Scientist: The target is a bacterial YdhG-like domain-containing protein: MDRSPRGAASKSRNDGGGASAKIRAYMASLPPESRAALQKLRADVKAAAPGAVESFSYGIPGFRLDGRLLVWCAAWKRHTSLYPITPALLRAHRVNVAGYETSKGTIRFPRTSPIPSALVRRLVKARVSEVKTAKKARS

The starting binder is a nanobody: EVQLVESGGGLVQPGRSLTLSCAASGFTSRIIAMGWYRQAPGKQRELVAAIIYDGLSYADSVKGRFTISRDNAKNSIYLQMNSLRPEDTALYYCAAEAGDRNMREYWGQGTQVTVSS

Predicted starting complex, target first:
């Protein structure tokens, strides 16, 4: 074999030693409350999208399904965010998201309350369906 | 057709400044993340700075020296690089993620920044 599997082509898409190391460093940098909340959010995403692969892009952890962005999940100063959450998903789940700040394709979970696993899993499963539908347009 | 075009690279002396620009065109949906990555010879590509929805991210090595900004009217992002060091020498790439149902990541061709005495 004339090339390393981690050669120039894989380096252009690889974020340096794999997403796991970057996610671990990101998580380690967080205050304990932020880390715990984001760990729970990440676990809920994994549970709702078992085929998704964890990723690290644009400075935050996320998940990709079949090479496409499923969600990012990140900790910020006063909230934990999950995105993208499309306007269609927000409308379809209007009652369940009414208590949360939503804007322009995000949902923000305040640090002051536990992140609701059932809602997260519902939103992520709907997001999986959106990604799979868009995937069918590609050959 | 979607394009990201970087400009502003060049050869500069240590301690000097450069501004990189990235112009996005051909997007049919909202750009939800844009950022700068860099790759030096023999090193892995790394994030430099990014704007993602309402958040900013910077690599630790550039905090306090580099500033990312966005001009929504021109659909462009900029990277102001101050106090440049030889270890900032790299090919700088613009990247963007669109918010359409395809959720694709797009990359520019890169602009070279060389910091040398």
């Amino acid at each position: 074999m004339d090339r390393s599997p981690r050669g120039a082509a894989s380096k252009s898409r690889n974020d340096g030693g794999g997403a796991s190391a970057k996610i671990r460093a990101y998580m380690a940098s967080l205050p304990p409350e932020s880390r715990a909340a984001l760990q729970k959010l990440r676990a809920d995403v994994k549970a709702a999208a078992p085929g998704a692969v964890e990723s690290f892009s644009y400075g935050i952890p996320g998940f990709r399904l079949d090479g496409r962005l499923l969600v990012w999940c990140a900790a910020w100063k006063r909230h934990t965010s999950l995105y993208p959450i499309t306007p269609a998903l927000l409308r379809a789940h209007r009652v369940n998201v009414a208590g949360y700040e939503t804007s322009k394709g995000t949902i923000r979970f305040p640090r002051t309350s536990p992140i609701p696993s059932a809602l997260v899993r519902r939103l992520v499963k709907a997001r999986v369906s959106e990604v799979k539908t868009a995937k069918k347009a590609r050959s | 057709e979607v394009q990201l075009v970087e400009s502003g690279g060049g050869l500069v002396q240590p301690g000097r400044s450069l501004t990189l620009s990235c112009a996005a065109s051909g997007f049919t949906s909202r750009i939800i993340a844009m950022g700068w990555y860099r790759q030096a010879p023999g090193k892995q590509r790394e994030l430099v700075a990014a704007i993602i929805y309402d958040g900013l991210s910077y690599a630790d090595s550039v905090k306090g020296r580099f500033t990312i900004s966005r001009d929504n009217a021109k659909n462009s992002i900029y990277l102001q690089m101050n106090s440049l060091r030889p270890e900032d020498t790299a090919l700088y790439y613009c990247a963007a993620e669109a918010g359409d149902r395809n959720m694709r990541e797009y990359w520019g061709q890169g602009t070279q920044v060389t910091v040398s005495s």

Where do they meet?

Colleague: Target Y58 lies among binder A33, Y37, L47, A50 and the start of CDR3. In CDR2, I52 rests against target I60, W72, W76 and Y83, while binder D54 and E97 form salt bridges with target R108 and R64, respectively. Numbering is sequential along each chain, not by an antibody scheme. All structures and binding effects here are computed, not measured.

Scientist: What does M34P with Y53K do?

Colleague: The mutant is predicted to bind far more weakly. Binder M34, in CDR1, only grazes target Y58, while Y53, in CDR2, covers target Y83, P84, G105 and T106. The mutant cannot be placed reliably. Proline may disturb the backbone, or lysine may replace the ring poorly.

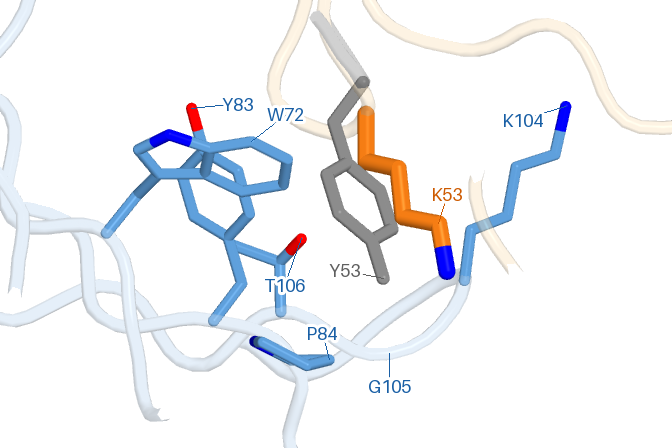
Y53K near target Y83, P84, G105 and T106, with the old side chain gray, the new one orange and target residues blue. In every panel, a dashed line is a polar contact in that particular model; the description keeps to bonds found in a majority of the models.

Scientist: And I52T?

Colleague: Predicted affinity hardly changes, so the starting design remains the parent. Threonine gives up target I60, W72 and W76 but hydrogen-bonds to Y83, and binder D54 gains a bond to target H79. These polar gains may offset the lost hydrophobic contact.

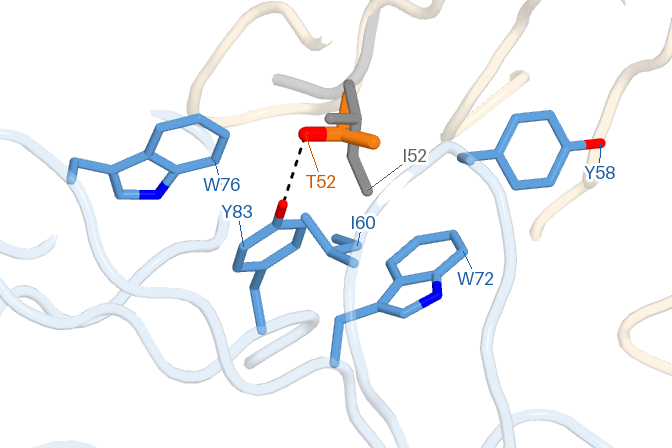
I52T beside target I60, W72, W76 and Y83.

Scientist: What about I52Y with Y53F?

Colleague: That pair is expected to reduce affinity sharply. Binder Y52 hydrogen-bonds to the target Y58 backbone, but the nanobody shifts, F53 retains none of the tyrosine's main partners and meets target K104, and binder E97 loses its salt bridge. The larger residue at 52 may force the move.

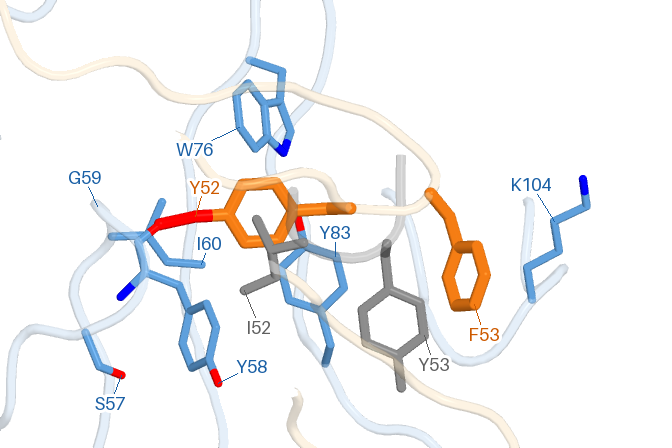
I52Y and Y53F with target Y58, I60, W76, Y83 and K104.

Scientist: How does G55D, in CDR2, fare?

Colleague: It is predicted to bind more tightly and becomes the parent. Glycine only brushes target W76. Aspartate hydrogen-bonds to target W76, S81 and Y83, and takes over the R108 salt bridge from binder D54. A carboxylate seems well matched to this cluster of donors beside a positive charge.

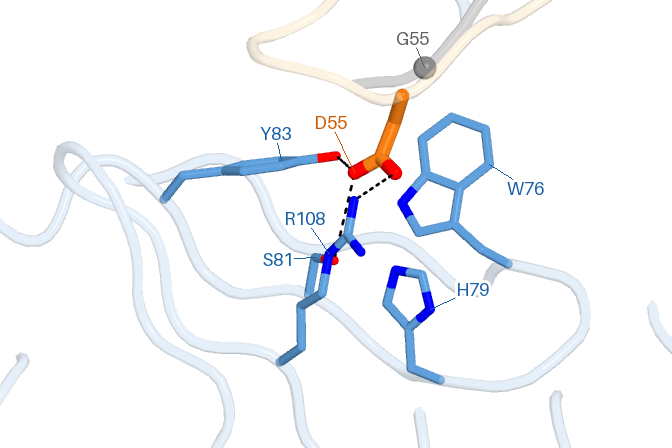
G55D among target W76, H79, S81, Y83 and R108.

Scientist: What happens with E105D, in CDR3?

Colleague: It is predicted to be harmless but no real help, so the parent stays. Glutamate skims target K11, S57 and Y58, whereas the shorter aspartate hydrogen-bonds to Y58. Binder N102 also engages target R138, but CDR2 loses some contact with target W76 and K104, perhaps cancelling the gains.

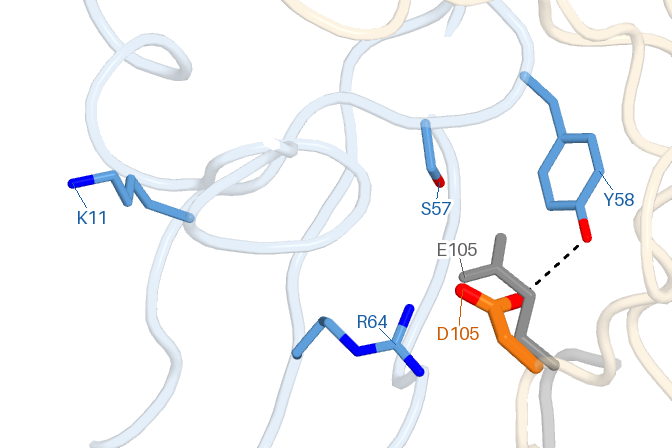
E105D near target K11, S57, Y58 and R64.

Scientist: And Y53F together with E105Q?

Colleague: Expected affinity is about the same, and neither edit is kept. Binder F53 holds target Y83, P84, K104 and G105, losing T106, while binder Q105 bonds to target Y58. The hydroxyl at 53 looks dispensable, which points to I52Y as the likelier problem in the earlier pair.

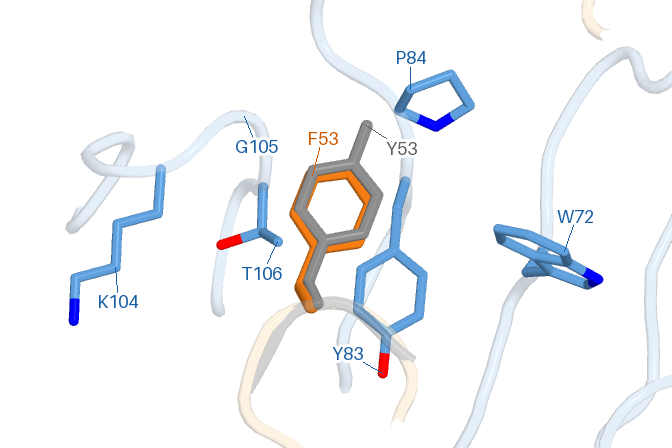
Y53F beside target Y83, P84, K104, G105 and T106.

Scientist: What if N102Q lengthens that CDR3 side chain?

Colleague: The mutant is predicted to bind much like the parent, which stays. Both amides merely graze target R68. The pose moves, bringing binder I32 against target P84 while loosening contact with target W76 and L69, apparently an even trade.

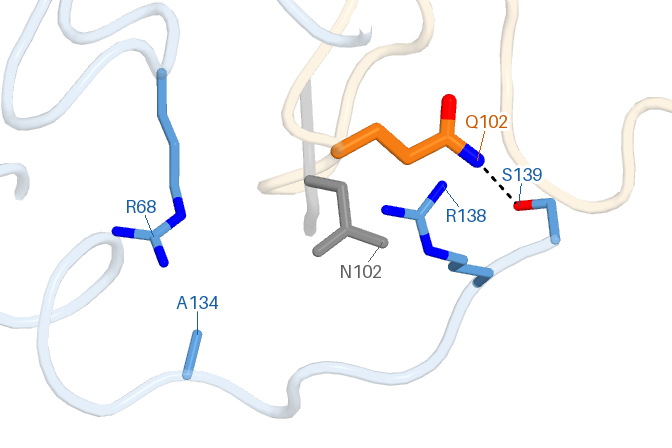
N102Q near target R68, A134 and R138.

Scientist: How about M34Y with I52F?

Colleague: Together they are predicted to be very harmful. Binder residue 34 still hardly reaches target Y58. Binder F52 keeps target I60, W72 and Y83 but loses Y58 and W76, and in the shifted pose binder D55 loses its bond to target W76. A ring at 52 may be too bulky, though M34Y could contribute.

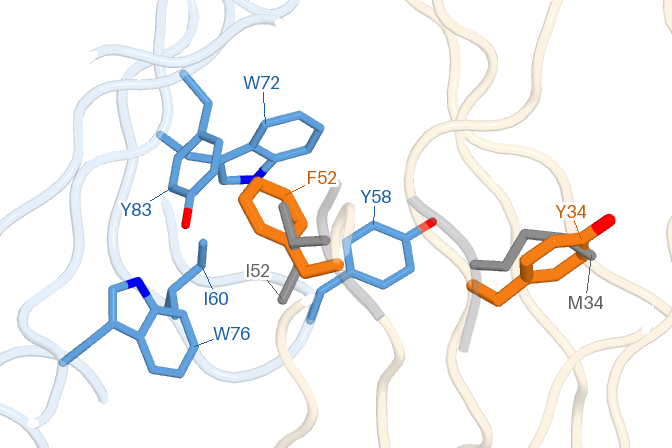
I52F and M34Y with target Y58, I60, W72, W76 and Y83.

Scientist: What does R101S do in CDR3?

Colleague: It is expected to leave affinity essentially unchanged and is not kept. Arginine leans on target A134, which serine scarcely reaches, while binder N102 settles against target R138. The long side chain seems to add little here.

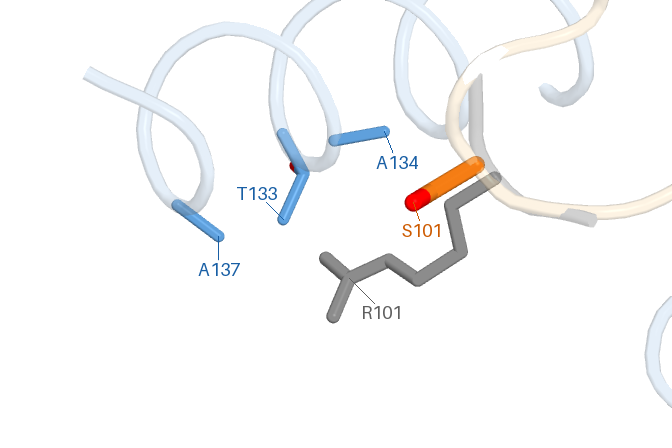
R101S near target T133, A134 and A137.

Scientist: And A50L, in CDR2?

Colleague: A large drop in affinity is predicted. Leucine contacts target Y58 as alanine does, but the binder moves and its I52 leaves target Y58 and I60. There is probably too little room beside that ring for a bigger hydrophobic group.

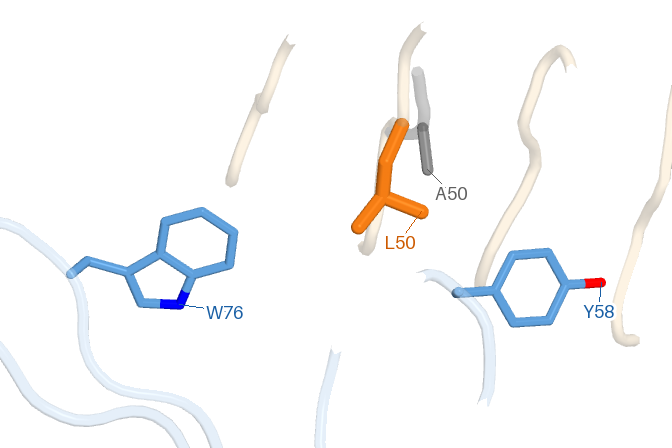
A50L beside target Y58 and W76.

Scientist: What about R30S in CDR1 with L56I in CDR2?

Colleague: The pair is predicted to be neutral, leaving the parent in place. Serine loses arginine's hydrogen bond to the target K104 backbone, and either residue at binder position 56 only skirts target W76. That bond appears expendable.

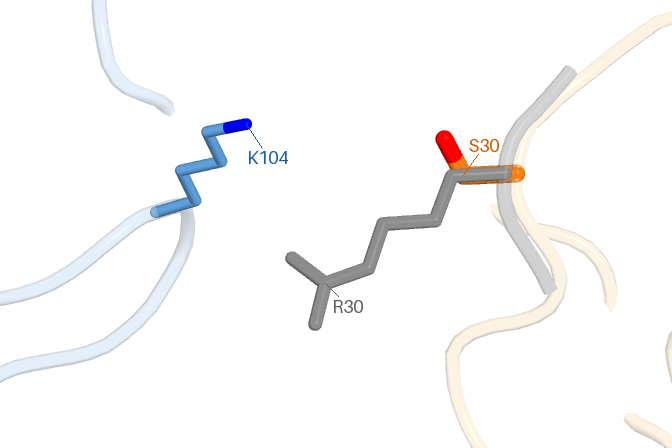
R30S near target K104.

Scientist: And R30D with S57N, in CDR1 and CDR2?

Colleague: This combination is expected to enhance affinity, and both edits join G55D in the parent. Binder D30 has no lasting target contact. Binder N57 stays against target W76, as serine does, and adds hydrogen bonds to the backbone of target Y58 and G59. The longer amide plausibly explains the gain, but neither edit is seen alone.

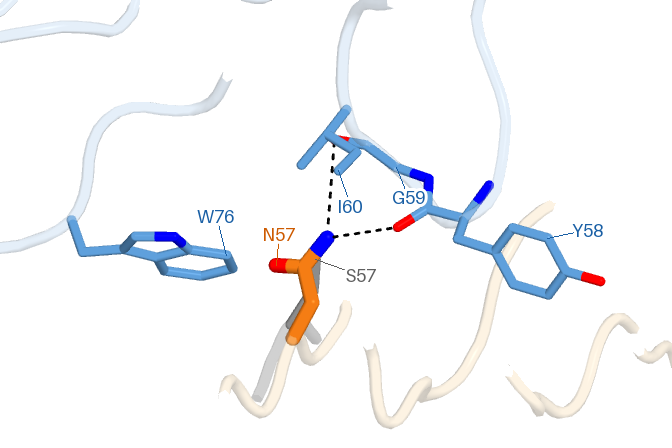
S57N beside target Y58, G59, I60 and W76.

Scientist: How does G35R in CDR1 with E97V in CDR3 fare?

Colleague: It is predicted to bind more weakly. Arginine presses on target Y58, which glycine hardly meets. Valine keeps Y58 contact but loses target L69, W72 and the R64 salt bridge. The pose changes, and binder Y37 lets go of Y58. Crowding, the lost charge or both could be responsible.

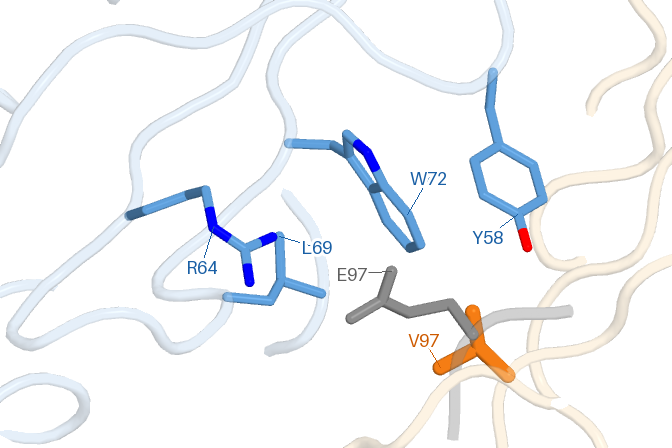
E97V with target Y58, R64, L69 and W72.

Scientist: What about D55T with N102S?

Colleague: Those edits are predicted to be harmful. Threonine still touches target W76, but aspartate's hydrogen bonds and its salt bridge to target R108 disappear, and the binder shifts. Binder residue 102 only brushes target R68 either way, so losing the carboxylate is the likelier cause.

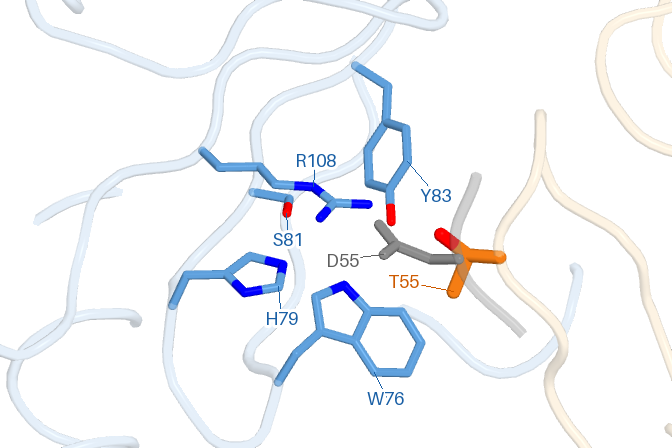
D55T among target W76, S81, Y83 and R108.

Scientist: And I52Y with R101Y?

Colleague: The mutant is predicted to bind much more weakly. Binder Y101 extends from target A134 to K135 and R138. Binder Y52 again bonds to the target Y58 backbone and meets W76, but leaves W72 and Y83. This fits a poor tolerance for rings at 52, although each such mutant carries another edit.

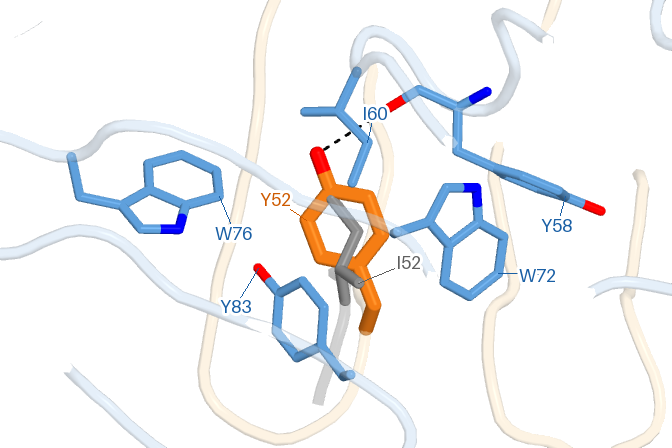
I52Y beside target Y58, I60, W72, W76 and Y83.

Scientist: What does I52D do?

Colleague: It is expected to reduce affinity greatly. Isoleucine nestles among target Y58, I60, W72 and Y83, whereas aspartate yields no dependable pose, so there are no new contacts to interpret. Burying a charge in that hydrophobic patch is probably costly.

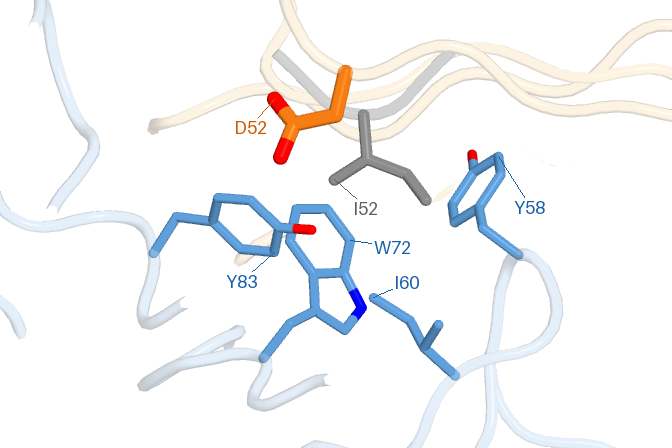
I52D laid onto the parent's pose, with target Y58, I60, W72 and Y83.

Scientist: Which design comes out best overall?

Colleague: The one carrying R30D, G55D and S57N, which has a confidently modelled interface and is predicted to bind far more tightly than the start: EVQLVESGGGLVQPGRSLTLSCAASGFTSDIIAMGWYRQAPGKQRELVAAIIYDDLNYADSVKGRFTISRDNAKNSIYLQMNSLRPEDTALYYCAAEAGDRNMREYWGQGTQVTVSS

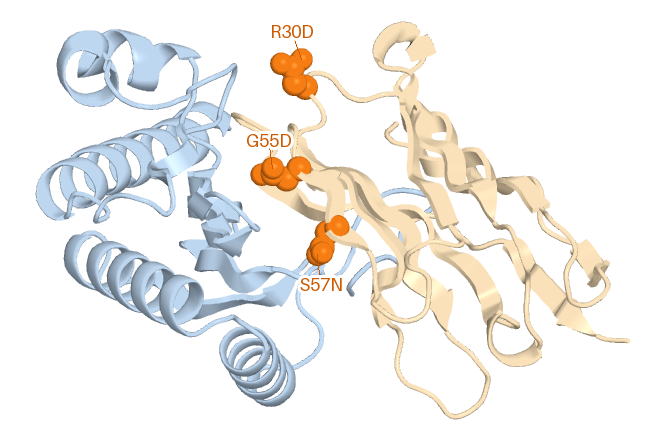
The final complex, with the target pale blue, the binder pale orange and side chains that differ from the start as orange spheres.

Scientist: So what does this target want from a binder?

Colleague: The predictions favor a close fit around target Y58, with binder A33, Y37, L47 and A95 in place and a small alanine at 50. They favor isoleucine at binder 52, with threonine tolerated, and an aromatic ring at 53 against target Y83 and P84. Beside this core, the clearest gain is aspartate at binder 55, facing target W76, S81, Y83 and R108. Paired edits also support asparagine at 57, reaching the target backbone, and glutamate at 97, opposite target R64.

Binder positions 30, 56, 101, 102 and 105 appear more forgiving. The predictions argue against extra bulk at 50 and aspartate at 52. With less certainty about the individual edit, they also disfavor rings at 52, proline at 34, lysine at 53, arginine at 35, and removing the carboxylate at 55 or 97.